Target, a BrnT family toxin: MIKLIIKRIIWLEEFIEKIYLKHNVKQKEVYEILFGNTLYRFVEKGHRKNENIFVGLGKTPNERYLIVFFVYKKDGSVLVISARDMTKKEKKHYDNEK

Starting design, an 82-residue minibinder: HPTEAEERYFMSSVERALKKYGVDLDLFFRVAREHGVKLGASTIPALKQFAAFLRDLVKRSTSPNAGDAYKEILIRYVALVF

Predicted structure:
Amino acid sequence: MIKLIIKRIIWLEEFIEKIYLKHNVKQKEVYEILFGNTLYRFVEKGHRKNENIFVGLGKTPNERYLIVFFVYKKDGSVLVISARDMTKKEKKHYDNEK
Amino acid sequence: HPTEAEERYFMSSVERALKKYGVDLDLFFRVAREHGVKLGASTIPALKQFAAFLRDLVKRSTSPNAGDAYKEILIRYVALVF
């Protein structure tokens, strides 16, 4: 089980806009996931050591299942790249792991 | 899935990043061809394959700033496909 300590979220305006327009996900919902009871998975190595890509799977207080794609840095900073609703397969995986 | 317009915009962003950081565009396309890089798949395996291609590109590039190109392109790829 991966545990990440997230201290702050860094946003790029272009990603905020794309996430909202394409996936109907608001920044508030991403915060609810990343600071809630989140299942993290390592995805890929980043450009530098300790700047890796992860996903976070979680459920908002309103029962919305989201998957968040982000860069995690060792200082606890997160750059959010994208977020969307989970697929049915992802929901099943998440429910089985939680 | 990205549209053709989103893919074209992504490729324009890639070209700008390569020029910004001094990475040869011809090298990019040669290495991409060797790895069989395709856009459109919105899967984790496809992302891993794309990242491996970029690491090979950085390894073959003579630019000291190729790692910055890697970072910028990889993040934009994730934003494109997810």

The site on the target combines a helical edge (Glu14, Phe15, Lys18, Lys22, His23), strands bearing hydrophobic residues (Val43, Ile53, Phe69, Val71, Ile81) alongside Glu44, Ser82 and Arg84, and loop residues including Lys45 to Arg48 and Glu51. The binder meets it mainly with helices 3 and 4. All structures and outcomes here come from computer prediction, and none is measured.

## Y70N and F82T

Problem: What happens with Y70N in helix 4 and F82T at the binder's C-terminus?

Solution: The variant is expected to be a much weaker binder, with no reliable pose. In the start, Tyr70 lies against target Gly46 and His47, and Phe82 against target Phe69. Small polar side chains probably cannot replace that packing, though either mutation could be responsible.

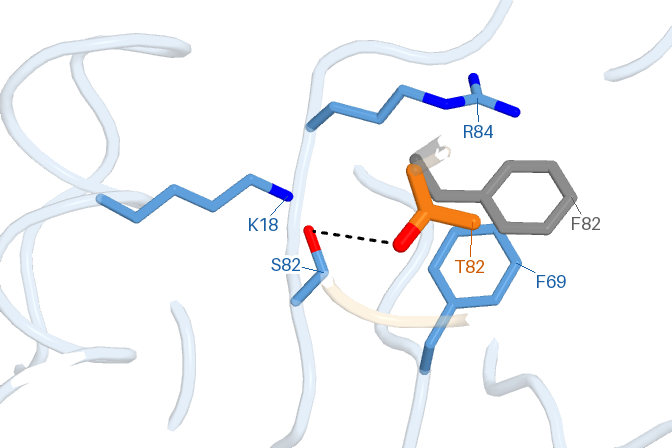
F82T near target Lys18, Phe69, Ser82 and Arg84, with the old side chain gray, the new one orange and target residues blue. Each close-up shows one of several predicted models, with close polar atoms joined by dashes; the text counts only contacts that most of the models share.

## Y70D and V78E

Problem: How do two acids in helix 4, Y70D and V78E, fare?

Solution: Predicted binding is far weaker, and the model cannot place the binder confidently. The Tyr70 ring is gone again, while glutamate replaces a valine nestled against target Phe69 and Ile81. Burying a charge there is likely costly.

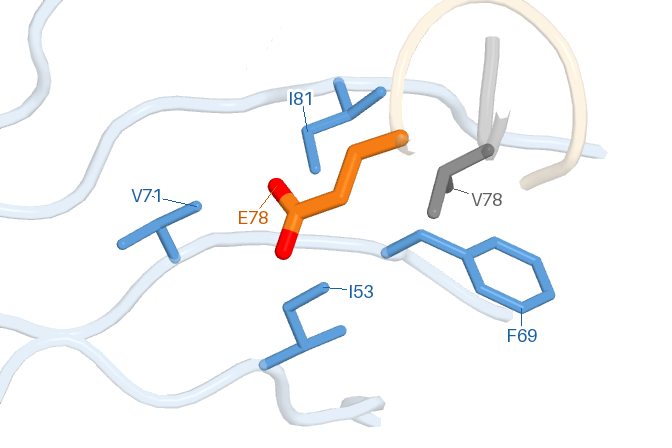
V78E laid onto the earlier design's pose, with target Ile53, Phe69, Val71 and Ile81.

## H1S, A51T and F82H

Problem: What about H1S and F82H at the ends, with A51T in helix 3?

Solution: This variant is expected to be a stronger binder and becomes the working design. His82 keeps phenylalanine's packing on target Phe69 and the backbone hydrogen bonds to target His23 and Ser82, adding a hydrogen bond to target Arg84. Thr51 rests on target Glu44 as alanine did, residue 1 stays peripheral, and contacts with target Val43 disappear. The new bond is a plausible, though not isolated, source of the gain.

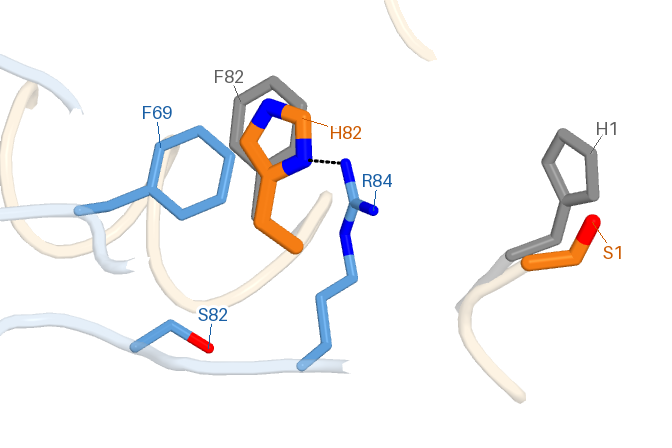
F82H and H1S, shown with target Phe69, Ser82 and Arg84.

## V58A, K71E and L74P

Problem: What do V58A in helix 3 and K71E and L74P in helix 4 do?

Solution: A much weaker binder is expected, and no dependable pose emerges. The original residues touch target His47, Glu51 and Ile53, respectively. Glu71 gives up lysine's salt bridge, and proline may break helix 4.

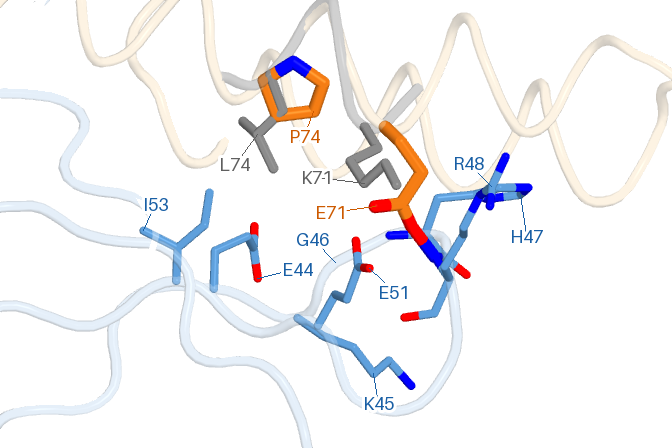
K71E and L74P near target His47, Arg48, Glu51 and Ile53.

## L80F and H82R

Problem: How does the binder's C-terminal end respond to L80F and H82R?

Solution: Modelled binding weakens sharply. Arg82 still packs against target Phe69, but loses histidine's hydrogen bonds and brings positive charge close to target Arg84, probably causing repulsion. Phe80 only grazes target Lys18.

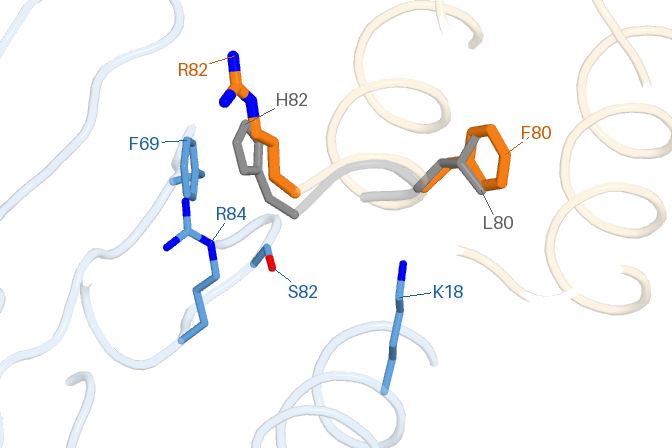
H82R and L80F with target Lys18, Phe69, Ser82 and Arg84.

## E6I and L74I

Problem: What follows from E6I in helix 1 and L74I in helix 4?

Solution: The pair is expected to give a far weaker binder. Ile6 cannot form glutamate's salt bridge to target Lys22. Ile74 still meets target Ile53, so the lost bridge is the more visible suspect, although isoleucine also suits helices less than leucine does.

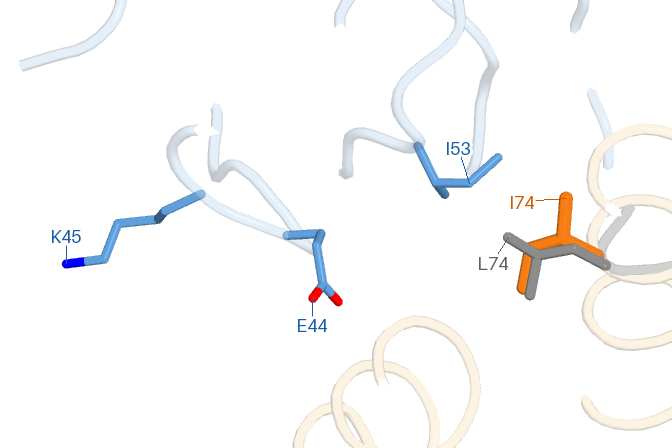
L74I beside target Glu44, Lys45 and Ile53.

## D68T

Problem: What does D68T do early in helix 4?

Solution: It is expected to make a weaker binder. Asp68 forms a salt bridge with target Arg48, whereas the branched threonine makes no lasting target contact. New packing by binder Ile44 and Leu47 apparently does not compensate.

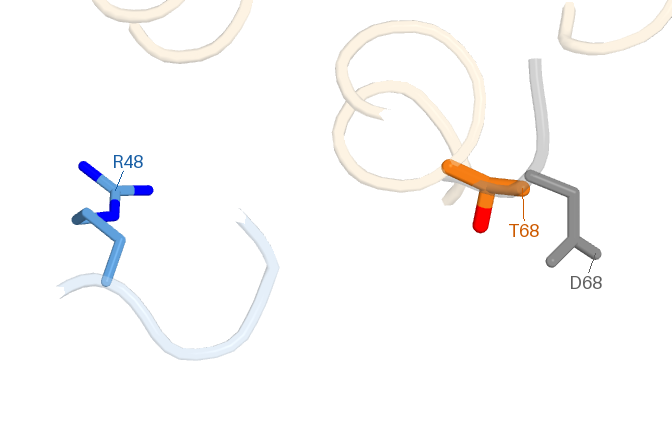
D68T and target Arg48.

## E6F, L74D and V78Y

Problem: How do E6F in helix 1 and L74D and V78Y in helix 4 fare together?

Solution: Expected binding is much weaker, with no trustworthy pose. Phe6 cannot pair with target Lys22, Asp74 puts charge where leucine meets target Ile53, and Tyr78 may crowd target Phe69 and Ile81. Any of these could contribute.

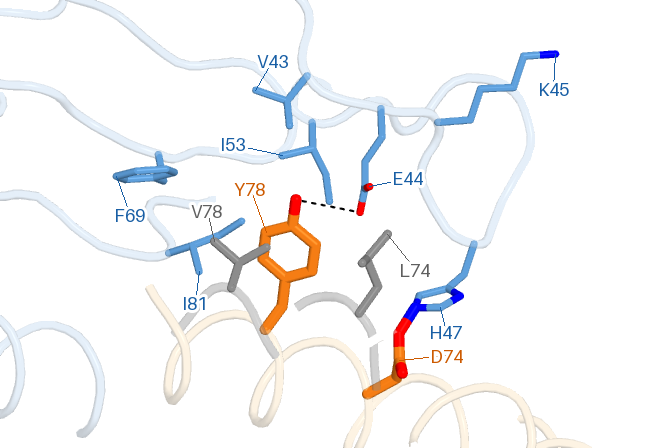
V78Y and L74D near target Ile53, Phe69 and Ile81.

## D68N

Problem: What does D68N do early in helix 4?

Solution: A stronger binder is expected, and the mutation joins the working design. Asn68 trades the salt bridge to target Arg48 for a hydrogen bond. Taken with threonine, this suggests that reaching the arginine matters more than carrying charge. The contacts do not explain why the amide beats the acid.

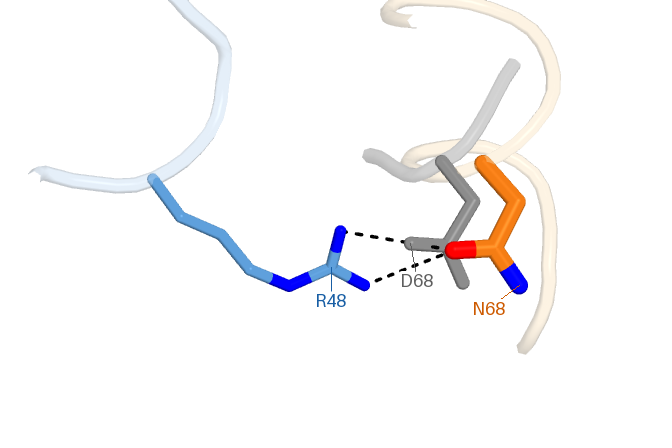
D68N and target Arg48.

## A79P

Problem: What is the effect of A79P, late in helix 4?

Solution: Predicted binding falls steeply, and the pose becomes uncertain. Ala79 sits against target Phe15 while its backbone hydrogen-bonds to target Lys18. Proline probably distorts the turn that presents both contacts.

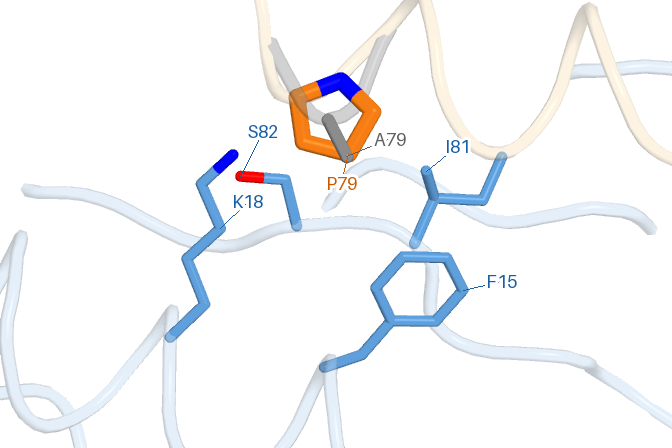
A79P with target Phe15, Lys18, Ile81 and Ser82.

## A79E

Problem: How does A79E fare at the same position?

Solution: It too is expected to be a much weaker binder. Glu79 keeps alanine's contacts but approaches the like-charged target Glu14. The pose shifts, and binder Glu6 and Thr51 lose their bonds to target Lys22 and Glu44. Bulk and repulsion may both contribute.

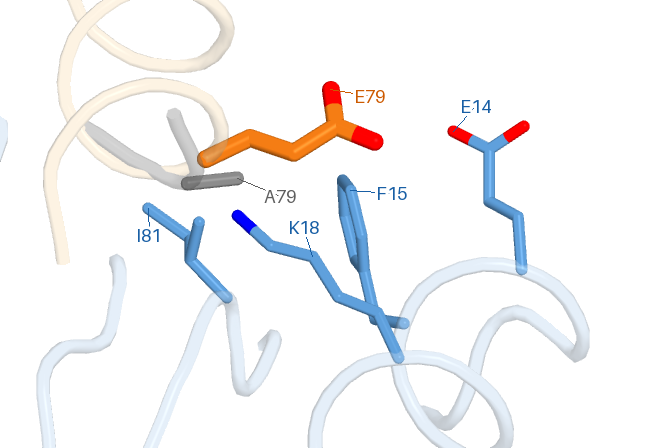
A79E with target Glu14, Phe15, Lys18 and Ile81.

## A79P and L80F

Problem: What if A79P comes with its neighbor L80F?

Solution: Binding is again predicted to be far weaker. In a shifted pose, Pro79 leaves target Phe15, and the backbones of both mutated residues bond to target Lys22, which loses its salt bridge to binder Glu6. Phe80 does not rescue the proline.

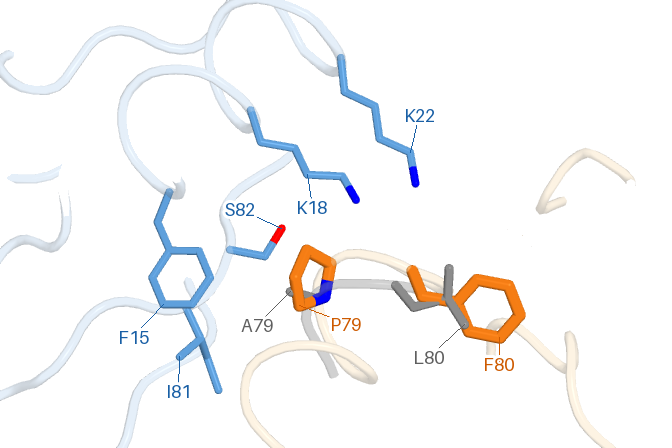
A79P and L80F near target Phe15, Lys18 and Lys22.

## R55A, V58F and L74I

Problem: What comes of R55A and V58F in helix 3, plus L74I in helix 4?

Solution: The variant is expected to be a weaker binder. Ala55 gives up arginine's salt bridge to target Glu44, Phe58 finds no steady partner, and Ile74 stays on target Ile53. Binder Thr51 and Tyr70 also lose hydrogen bonds, suggesting a looser hold around target Glu44 and Lys45.

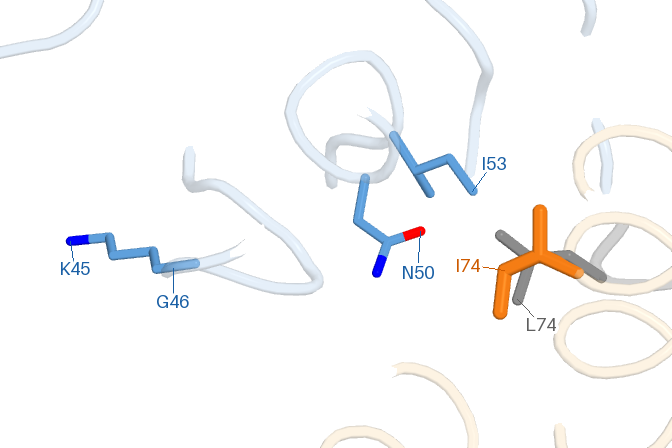
L74I with target Lys45, Gly46, Asn50 and Ile53.

## E6D, T51S and A79N

Problem: How do E6D, T51S and A79N, spread across three helices, compare?

Solution: Weaker binding is predicted. Asp6 still pairs with target Lys22, Ser51 still bonds to target Glu44, and Asn79 keeps alanine's contacts while adding a hydrogen bond to the backbone of target Ile81. The contacts leave this decline unexplained.

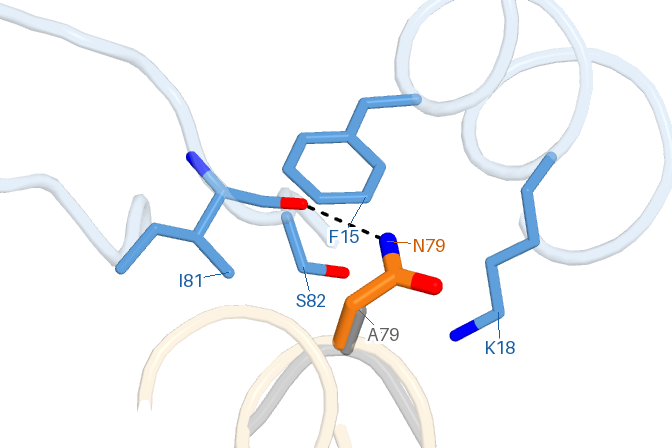
A79N with target Phe15, Lys18, Ile81 and Ser82.

## D56E and K71D

Problem: What happens with D56E in helix 3 and K71D in helix 4?

Solution: The result is expected to be a stronger binder, and both mutations enter the working design. Lys71 pairs with target Glu51. Asp71 instead tucks against the target's loop, bonding to the backbone of His47 and Arg48 and forming a salt bridge with Arg48. That network probably outweighs the like charge of nearby Glu51. Residue 56 has no steady target contact either way, although its role is not tested separately.

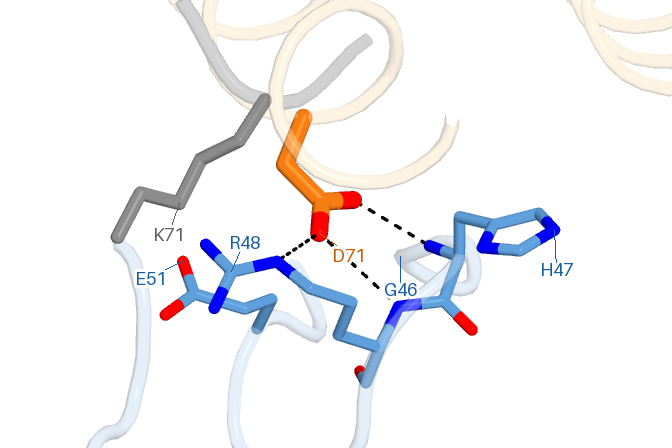
K71D with target Gly46, His47, Arg48 and Glu51.

## G67F

Problem: What does G67F do near the start of helix 4?

Solution: A far weaker binder is expected. Glycine only brushes target His47 and Arg48, while phenylalanine packs against both. However, binder Asn68 and Asp71 lose packing on target Arg48 and Glu51, and binder Thr51 loses its bond to target Glu44. The ring may wedge the partners apart.

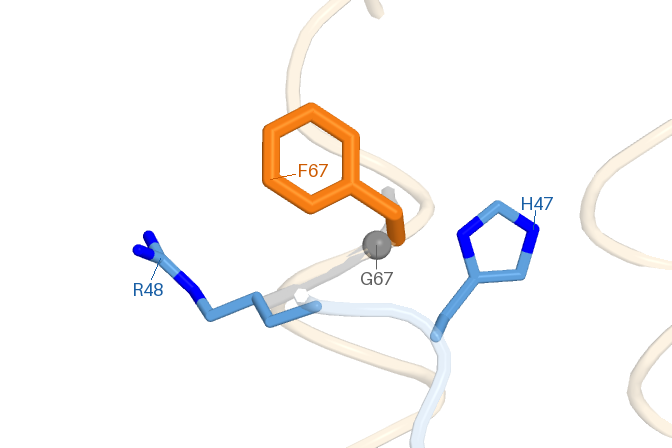
G67F beside target His47 and Arg48.

## Y77F and H82F

Problem: What about Y77F in helix 4 with the reversion H82F?

Solution: The variant is expected to be a weaker binder. Neither residue at 77 holds a target contact. Phe82 keeps the packing on target Phe69 but loses hydrogen bonds to target Arg84 and Lys18, which supports, without proving, a preference for histidine.

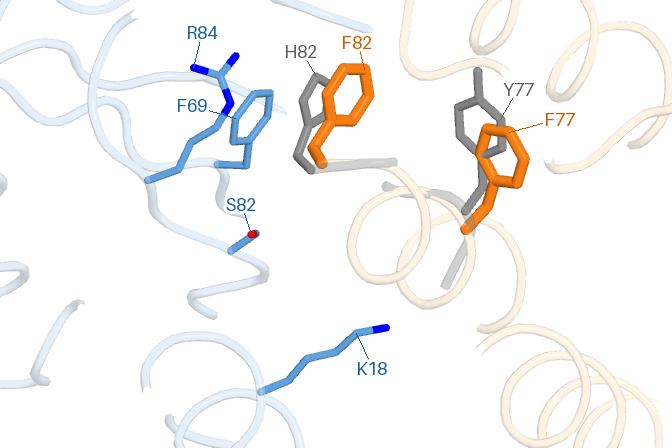
H82F and Y77F with target Lys18, Phe69, Ser82 and Arg84.

## L74F and R76H

Problem: How does helix 4 respond to L74F and R76H?

Solution: Computed binding is much weaker. His76 loses arginine's salt bridge to target Glu14 and its packing on target Phe15. Phe74 reaches target Glu44 as well as Ile53, and may displace binder Lys48 and Thr51, whose bonds to that glutamate vanish.

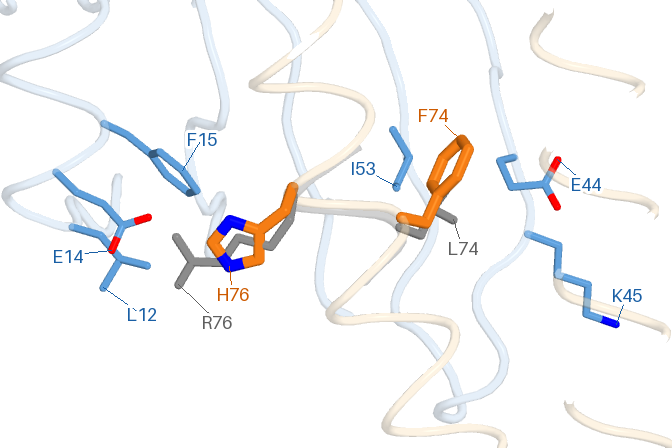
L74F and R76H with target Glu14, Phe15, Glu44 and Ile53.

## E6N, D71E and L74Y

Problem: What do E6N in helix 1 and D71E and L74Y in helix 4 bring?

Solution: Together they are expected to make a much weaker binder. Asn6 lets go of target Lys22, while Tyr74 remains on target Ile53. Glu71 retains the salt bridge to target Arg48 but loses aspartate's backbone bonds, perhaps because it is too long. Blame cannot be assigned to one mutation.

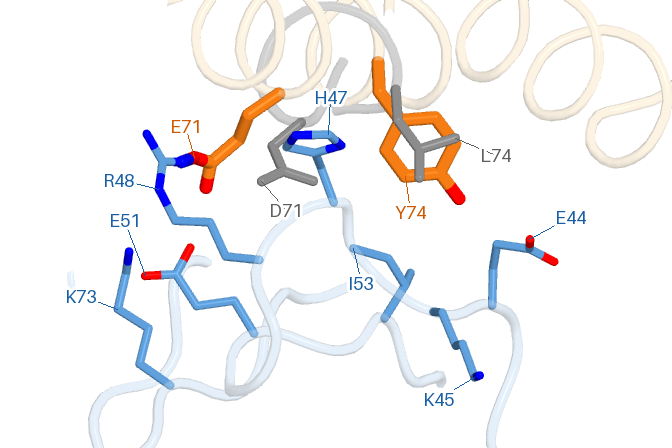
D71E and L74Y near target His47, Arg48, Glu51 and Ile53.

## What this target wants

The best design carries H1S, A51T, D56E, D68N, K71D and F82H. It is expected to be a much stronger binder than the start, and its interface is confidently predicted.

Final design: SPTEAEERYFMSSVERALKKYGVDLDLFFRVAREHGVKLGASTIPALKQFTAFLRELVKRSTSPNAGNAYDEILIRYVALVH

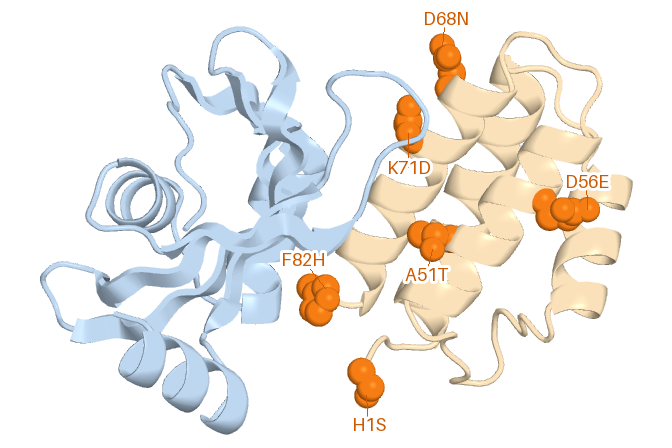
The final complex, with the target pale blue, the binder pale orange and side chains that differ from the start as orange spheres.

The predictions favor an intact helix 4 with a hydrophobic face: binder Leu74, Ile75, Val78 and a small Ala79, covering target Ile53, Phe15, Val71, Phe69 and Ile81. At the target's Gly46 to Arg48 loop, they favor binder Gly67 for room, Asn68 for hydrogen bonding, Tyr70 for packing and a short acid, Asp71, that reaches the backbone.

Around the rim, the favored design pairs binder Glu6 with target Lys22, binder Arg76 with target Glu14, and binder Lys48 and Thr51 with target Glu44. Binder His82 offers both a ring for target Phe69 and a hydrogen bond for target Arg84.

The predictions disfavor proline in helix 4, acids on its hydrophobic face, bulk at binder positions 67 and 79, arginine at 82 and the loss of rim salt bridges. Only positions 67, 68 and 79 are mutated alone, so the other preferences are less certain.